Researcher: The target is the 16S rRNA methyltransferase RsmD from Chloroflexota: MREMRVISGSAKGHRLQPVPGDSTRPITDRAKEALFSILGNWIEGRYVLDLFGGTGAVGIEALSRGAEHVQFVDRSRPAVRTILQNLAHCRVAERATVARRDSFEFLARFEGEPFDLVYIAPPQYKEMWQKALLAVEGCEALLVEESVVIVQIDPREETPIALESLTEFDRRRYGNVLLIFYEFVE

The starting binder is a nanobody: QVQLQESGGGTVQPGGSLKLSCSAAPEAFASLNAMGWFRQAPGQEREFVAGITFLVDLTYYADSVKGRFTISRDNAMNAVYLQMNSVKAEDTAVYYCAASEEYNVYRSPRYFPYWGQGTQVTVSS

A model of the two together, with the target as the first chain:
Amino acid sequence: MREMRVISGSAKGHRLQPVPGDSTRPITDRAKEALFSILGNWIEGRYVLDLFGGTGAVGIEALSRGAEHVQFVDRSRPAVRTILQNLAHCRVAERATVARRDSFEFLARFEGEPFDLVYIAPPQYKEMWQKALLAVEGCEALLVEESVVIVQIDPREETPIALESLTEFDRRRYGNVLLIFYEFVE
Amino acid sequence: QVQLQESGGGTVQPGGSLKLSCSAAPEAFASLNAMGWFRQAPGQEREFVAGITFLVDLTYYADSVKGRFTISRDNAMNAVYLQMNSVKAEDTAVYYCAASEEYNVYRSPRYFPYWGQGTQVTVSS
Repeated sequence: MREMRVISGSAKGHRLQPVPGDSTRPITDRAKEALFSILGNWIEGRYVLDLFGGTGAVGIEALSRGAEHVQFVDRSRPAVRTILQNLAHCRVAERATVARRDSFEFLARFEGEPFDLVYIAPPQYKEMWQKALLAVEGCEALLVEESVVIVQIDPREETPIALESLTEFDRRRYGNVLLIFYEFVE
Repeated sequence: QVQLQESGGGTVQPGGSLKLSCSAAPEAFASLNAMGWFRQAPGQEREFVAGITFLVDLTYYADSVKGRFTISRDNAMNAVYLQMNSVKAEDTAVYYCAASEEYNVYRSPRYFPYWGQGTQVTVSS
């Protein structure tokens, strides 16, 4: 199931082009609506990292709802092209930066300003989501007090994970999409 | 290391036109995915003027130059250009070319690792 449109905000109703080929698990409109209902108005003015960008669906929704800036990362050239096209179509490109880079390399060399929200929707490979979440936790410059980290996985991928500074505070399931919400606790 | 060379600066009358160029060696230019122009007047911070993302030819402009300036690229010449039309006194500044190997569309200098040395544009009668 592919993400088809922006649900709310300045770009409401704009359709999003899919990434050619099948490289990521798409968030459904229902799951995306629920995600942003939980975040509420808190997303306004926030700095967001979309660590496995895909179509850009989540990061673009954040921009449409008033996020100050979204950093997109994806190693796939087709995904980067799709993100750029969707940003332009939605007229939110001026508040976005797109890196074509391996997400773990991006984190390992991160020297920028921290993010309020980090979104992690990795490819459905064994242990990729745990590896990404641990890498985010280990990147001390990435987060600040009040930062939220969200993982999107298939419920069948869920396994216990030991974290030190990230604490789960919510989780929501919509069919084959499981969203797990963590807060940064120092 | 990417080295950028600006040219085309000079003095121009208000309402006139000027074309700036930024080039790099072929191998360096081929590695770039975004380029832009910034400017800095005396006592001011560098400010965004125009940018271009190569993969999808997305262009974007500061509000102060929309409709007057045009950014374009020339792969044969390994260059990007800034066509400045209907120039105003407030366009007087040192103009810097900036580039990135990343697909940056954001307007902040912090997202561009490579910079030229600058070329002066002076708008005066």

What is the site like?

Modeller: Numbering sequentially along each chain, the target offers a helix bearing V80, L84 and A88, a strand from A96 to R100, and polar neighbours including E68, H69 and E94. All structures and binding effects here are computed, not measured. The starting nanobody has no reliably predicted position on the target. Each design is built on and compared with the best so far, the reference.

Researcher: Is binding better after V105L, in the nanobody's CDR3, or not?

Modeller: Better, by prediction. With valine the complex is unresolved; leucine brushes target E94 and A96. Its longer nonpolar side chain may help seat the loop, though such light contact explains little. This becomes the reference.

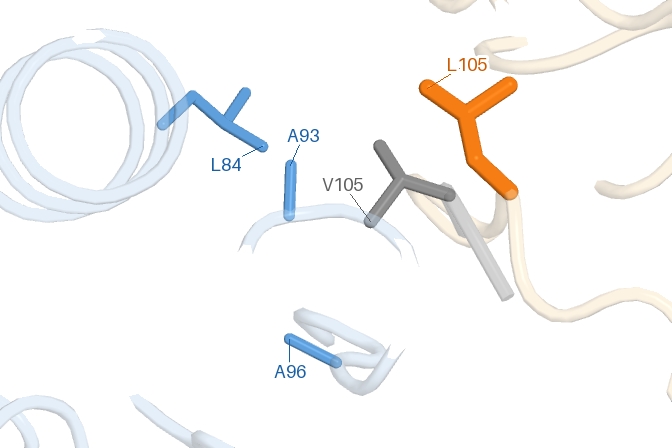
V105L near target L84, A93 and A96, with the old side chain gray, the new one orange and target residues blue. Throughout, dashed lines are the polar contacts of just the one model drawn; the description keeps to bonds found in a majority of the models.

Researcher: Is a design with Y60M in CDR2 and Y103I, L105D and Y106R in CDR3 expected to keep, gain or lose binding?

Modeller: Likely to lose a great deal, with no dependable pose left. In the reference, Y60 rests on target E94, and Y106 hydrogen-bonds to E68 while lying against H69 and R95. Y103 covers V80, L84 and V98 and bonds to the V98 backbone. Removing aromatic rings and putting a charge at 105 could each hurt, but no single edit can be blamed.

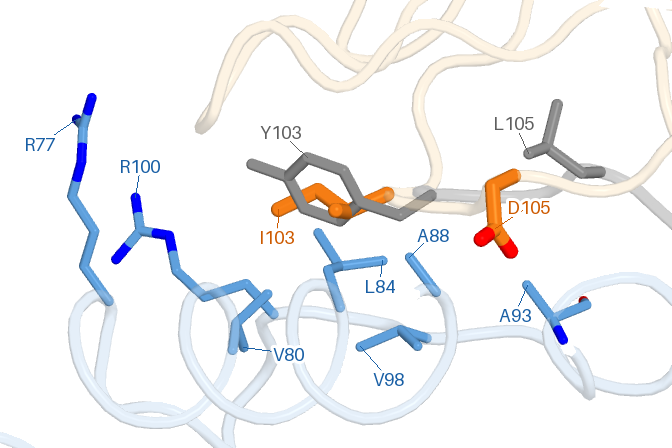
Y103I and L105D near target V80, L84, A93 and V98.

Researcher: If Y106W and S108D were made in CDR3, would the nanobody lose grip?

Modeller: No, its predicted grip would tighten. Tryptophan gives up tyrosine's hydrogen bond to target E68, lies against E68 and H69, and forms a backbone hydrogen bond with A96. Neither residue at 108 makes lasting contact. Better pairing with the target strand is a plausible cause, although the edits are not separated. Both enter the reference.

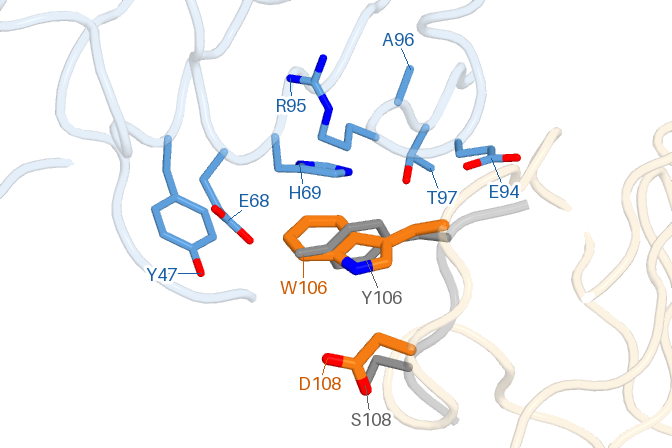
Y106W and S108D, with target E68, H69, R95 and A96.

Researcher: What verdict would you give T53V, in CDR2?

Modeller: Neutral; modelled binding is about flat. Threonine has no stable contact, while valine, with a methyl replacing the hydroxyl, reaches target L84. That nonpolar match apparently adds too little alone, so the reference stands.

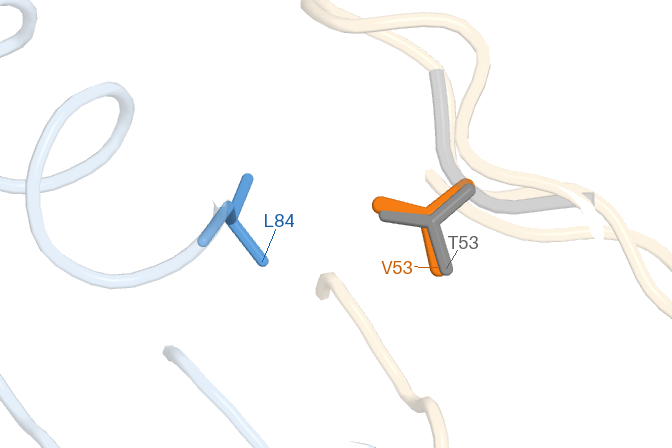
T53V beside target L84.

Researcher: Does binding improve with L55F and Y60L, both in CDR2?

Modeller: No, it's predicted to be far worse, and the placement becomes uncertain. L55 fits against V80, R81 and L84 on the target helix, and Y60 against A93 and E94. Phenylalanine might crowd the helix, or leucine might fall short of tyrosine's reach. The pair is dropped.

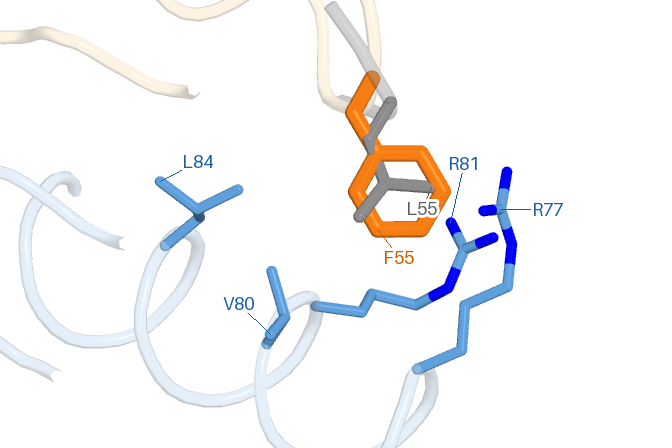
L55F beside target R77, V80, R81 and L84.

Researcher: Should E101S, in CDR3, keep, gain or lose binding?

Modeller: It's likely to lose binding, so E101 stays. Neither glutamate nor serine holds a contact with the target, which leaves the loss unexplained. An effect on loop shape or overall charge is possible.

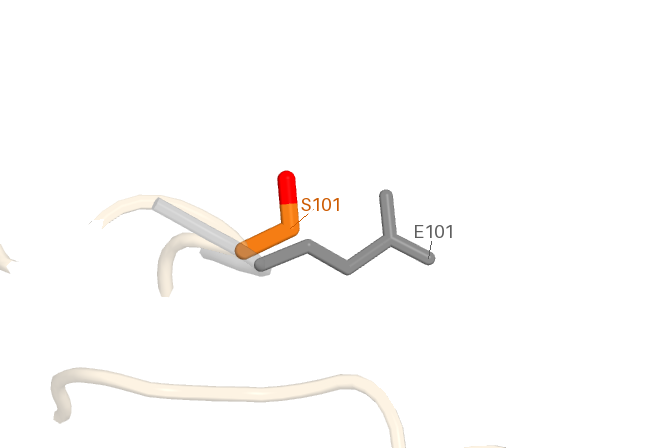
E101S, with no target residue close enough to draw.

Researcher: Would A30K, in CDR1, loosen the grip?

Modeller: No, the computed grip stays about the same. Neither alanine nor the longer, positive lysine engages the target steadily. The reference is unchanged.

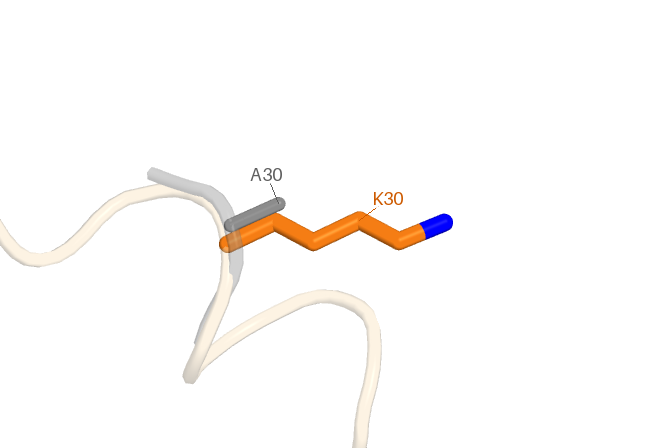
A30K, with no target residue within drawing range.

Researcher: How would you judge L105H with Y111M, both in CDR3?

Modeller: Very unfavourable; predicted binding falls sharply and no clear pose survives. In the reference, L105 nestles against target A93 and bonds through its backbone to A96, while Y111 grazes Y47 and T97. A polar histidine ring may suit leucine's spot poorly, but losing the tyrosine could matter too. Neither is kept.

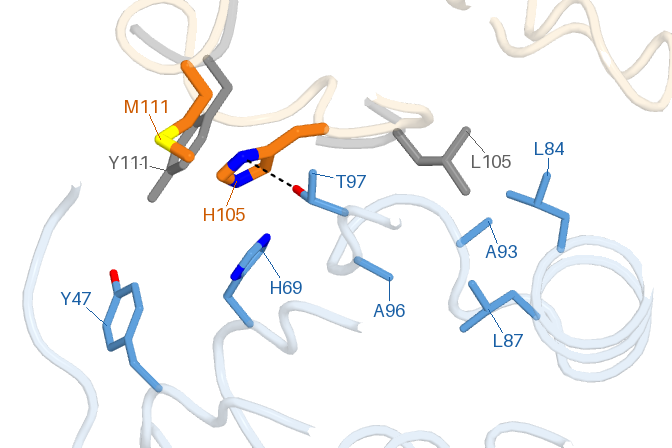
L105H and Y111M near target Y47, A93, A96 and T97.

Researcher: Take A30K and S31L in CDR1, with T53V and V56I in CDR2. Is binding better or not?

Modeller: Better, in the prediction, and all four are carried forward. Positions 30 and 31 still have no steady contact. V53 reaches target L84, and the larger I56 keeps valine's contact with L84 while extending to Q85. Elsewhere, binder N104 settles against T97, and binder Y60 leaves A93. Fuller coverage of the helix may help. Since A30K and T53V were each neutral alone, the gain presumably needs V56I, S31L or some combination.

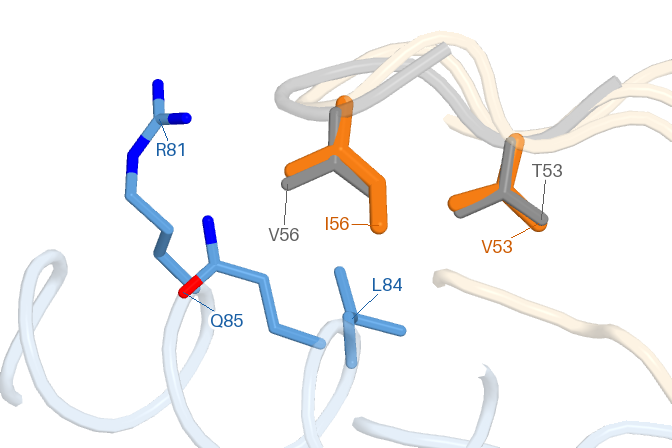
V56I and T53V beside target R81, L84 and Q85.

Researcher: What is expected of Y103A, in CDR3: binding kept, gained or lost?

Modeller: Likely lost, by a wide margin, with no trustworthy pose. Tyrosine bridges the target's helix and strand, covering V80, L84 and V98 while pairing with the V98 backbone. Alanine could still make a backbone bond, so the missing side chain is the probable cause. Y103 stays.

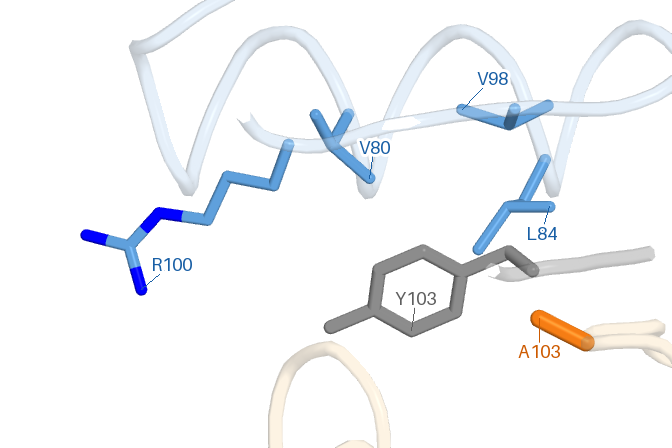
Y103A near target V80, L84, V98 and R100.

Researcher: If E102W were made next door, would the grip weaken?

Modeller: Yes, the modelled grip would weaken greatly, and the nanobody no longer docks convincingly. E102 lies along target T97 and A99. Tryptophan may be too bulky there, and it also removes a negative charge near target R101. The reference keeps glutamate.

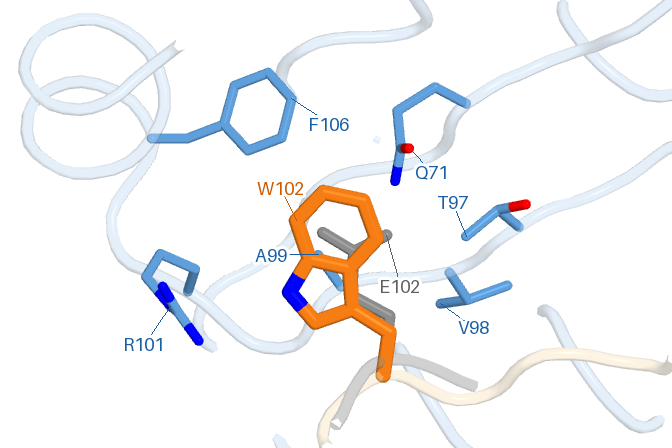
E102W near target Q71, T97, A99 and R101.

Researcher: What is your verdict on L105I, in CDR3?

Modeller: Strongly unfavourable; predicted binding drops steeply. Isoleucine still touches target A93 and adds E94, but leucine's backbone hydrogen bond with A96 is gone. Binder W106 also loses its backbone bond to A96 and trades contact with Y47 for E94. Isoleucine, like the original valine, branches right beside the backbone, which may disturb the strand pairing. Shape seems to matter as well as greasiness, and leucine stays.

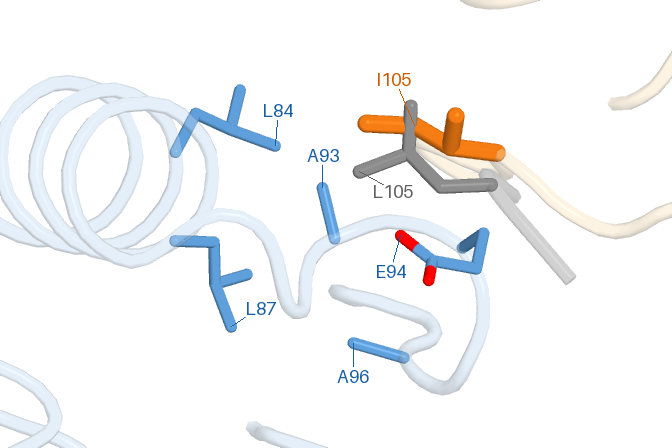
L105I beside target A93, E94 and A96.

Researcher: Is binding better after Y103N and L105R together in CDR3?

Modeller: No, it's computed to be far worse, without a settled pose. Asparagine is too small and polar to replace tyrosine's cover of target V80, L84 and V98, and arginine brings a charge where leucine meets A93. Either could be responsible, and both are discarded.

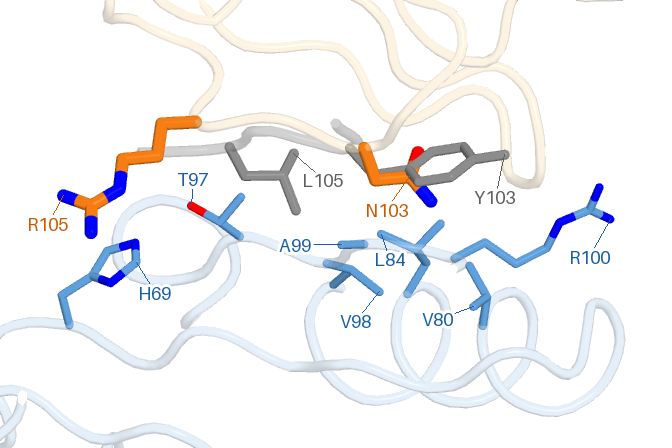
Y103N and L105R near target V80, L84 and V98.

Researcher: Would you expect A34S, in CDR1, to keep, gain or lose binding?

Modeller: It's likely to gain binding, and it joins the reference. Neither residue has a persistent target contact, so the interface offers no explanation. The added hydroxyl might support the nanobody's own loops, but that is conjecture.

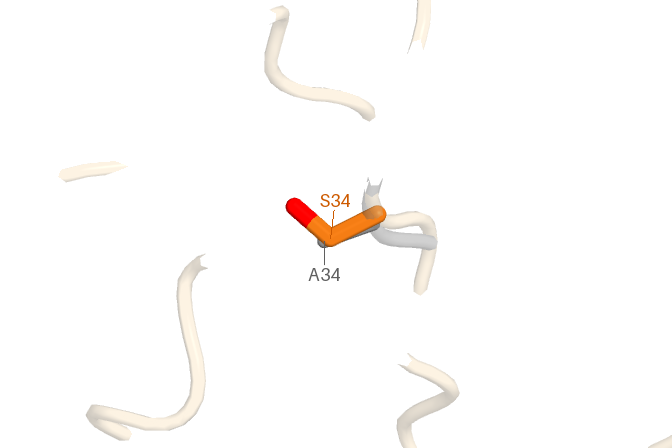
A34S, with no target residue near enough to show.

Researcher: Would the nanobody lose grip with W106R, in CDR3?

Modeller: No, its predicted grip would tighten, and the edit is kept. Tryptophan lies against target Y47, H69 and R95, with a backbone bond to A96. Arginine gives up that bond and Y47, but forms a salt bridge with E68 and hydrogen-bonds to the E68 backbone and to H69. It also rests against H69, R95 and A96. Meanwhile binder E102 gains a hydrogen bond to Q71 and leaves T97, and binder N104 loses its hydrogen bond to T97.

A long, positive side chain probably suits this acidic, polar edge. Arginine also appeared here in the design with Y60M, Y103I and L105D, so that loss may have come from its companions or the different background.

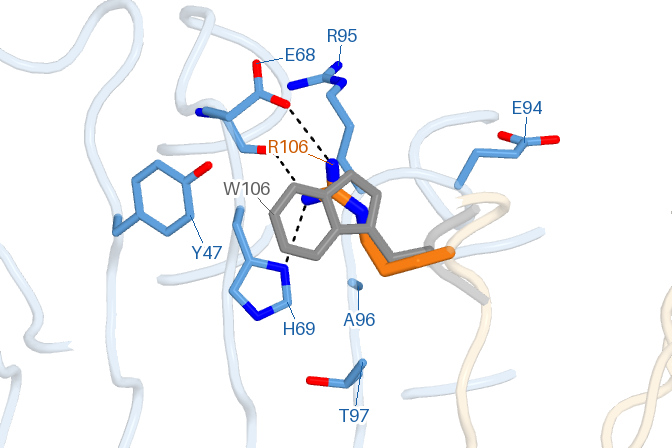
W106R beside target Y47, E68, H69, R95 and A96.

Researcher: Which design is best overall?

Modeller: That one, predicted to bind far better than the start, with a confidently modelled interface. It carries A30K, S31L, A34S, T53V, V56I, L105, R106 and S108D: QVQLQESGGGTVQPGGSLKLSCSAAPEAFKLLNSMGWFRQAPGQEREFVAGIVFLIDLTYYADSVKGRFTISRDNAMNAVYLQMNSVKAEDTAVYYCAASEEYNLRRDPRYFPYWGQGTQVTVSS

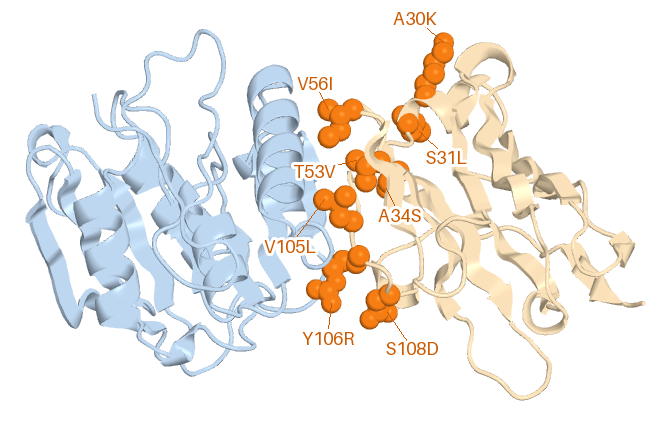
The whole final complex, with the target pale blue, the binder pale orange and side chains that differ from the start as orange spheres.

Researcher: So what does this target want from a binder?

Modeller: The predictions favour aliphatic CDR2 side chains along the target helix: V53, L55 and I56 around target L84, and L58 on A88. In CDR3, they favour a large aromatic residue at 103 and leucine at 105, whose backbones pair with target V98 and A96. Around that core they favour complementary polar groups: binder R106 with E68 and H69, R107 with E94, and E102 with Q71. Binder N104 and Y111 add packing on T97 and H69.

They argue against shrinking Y103, putting isoleucine or valine at 105, putting tryptophan at 102, or swapping E101 for serine. Polar or charged residues at 105 and phenylalanine at 55 also look risky, though they appear only alongside other edits.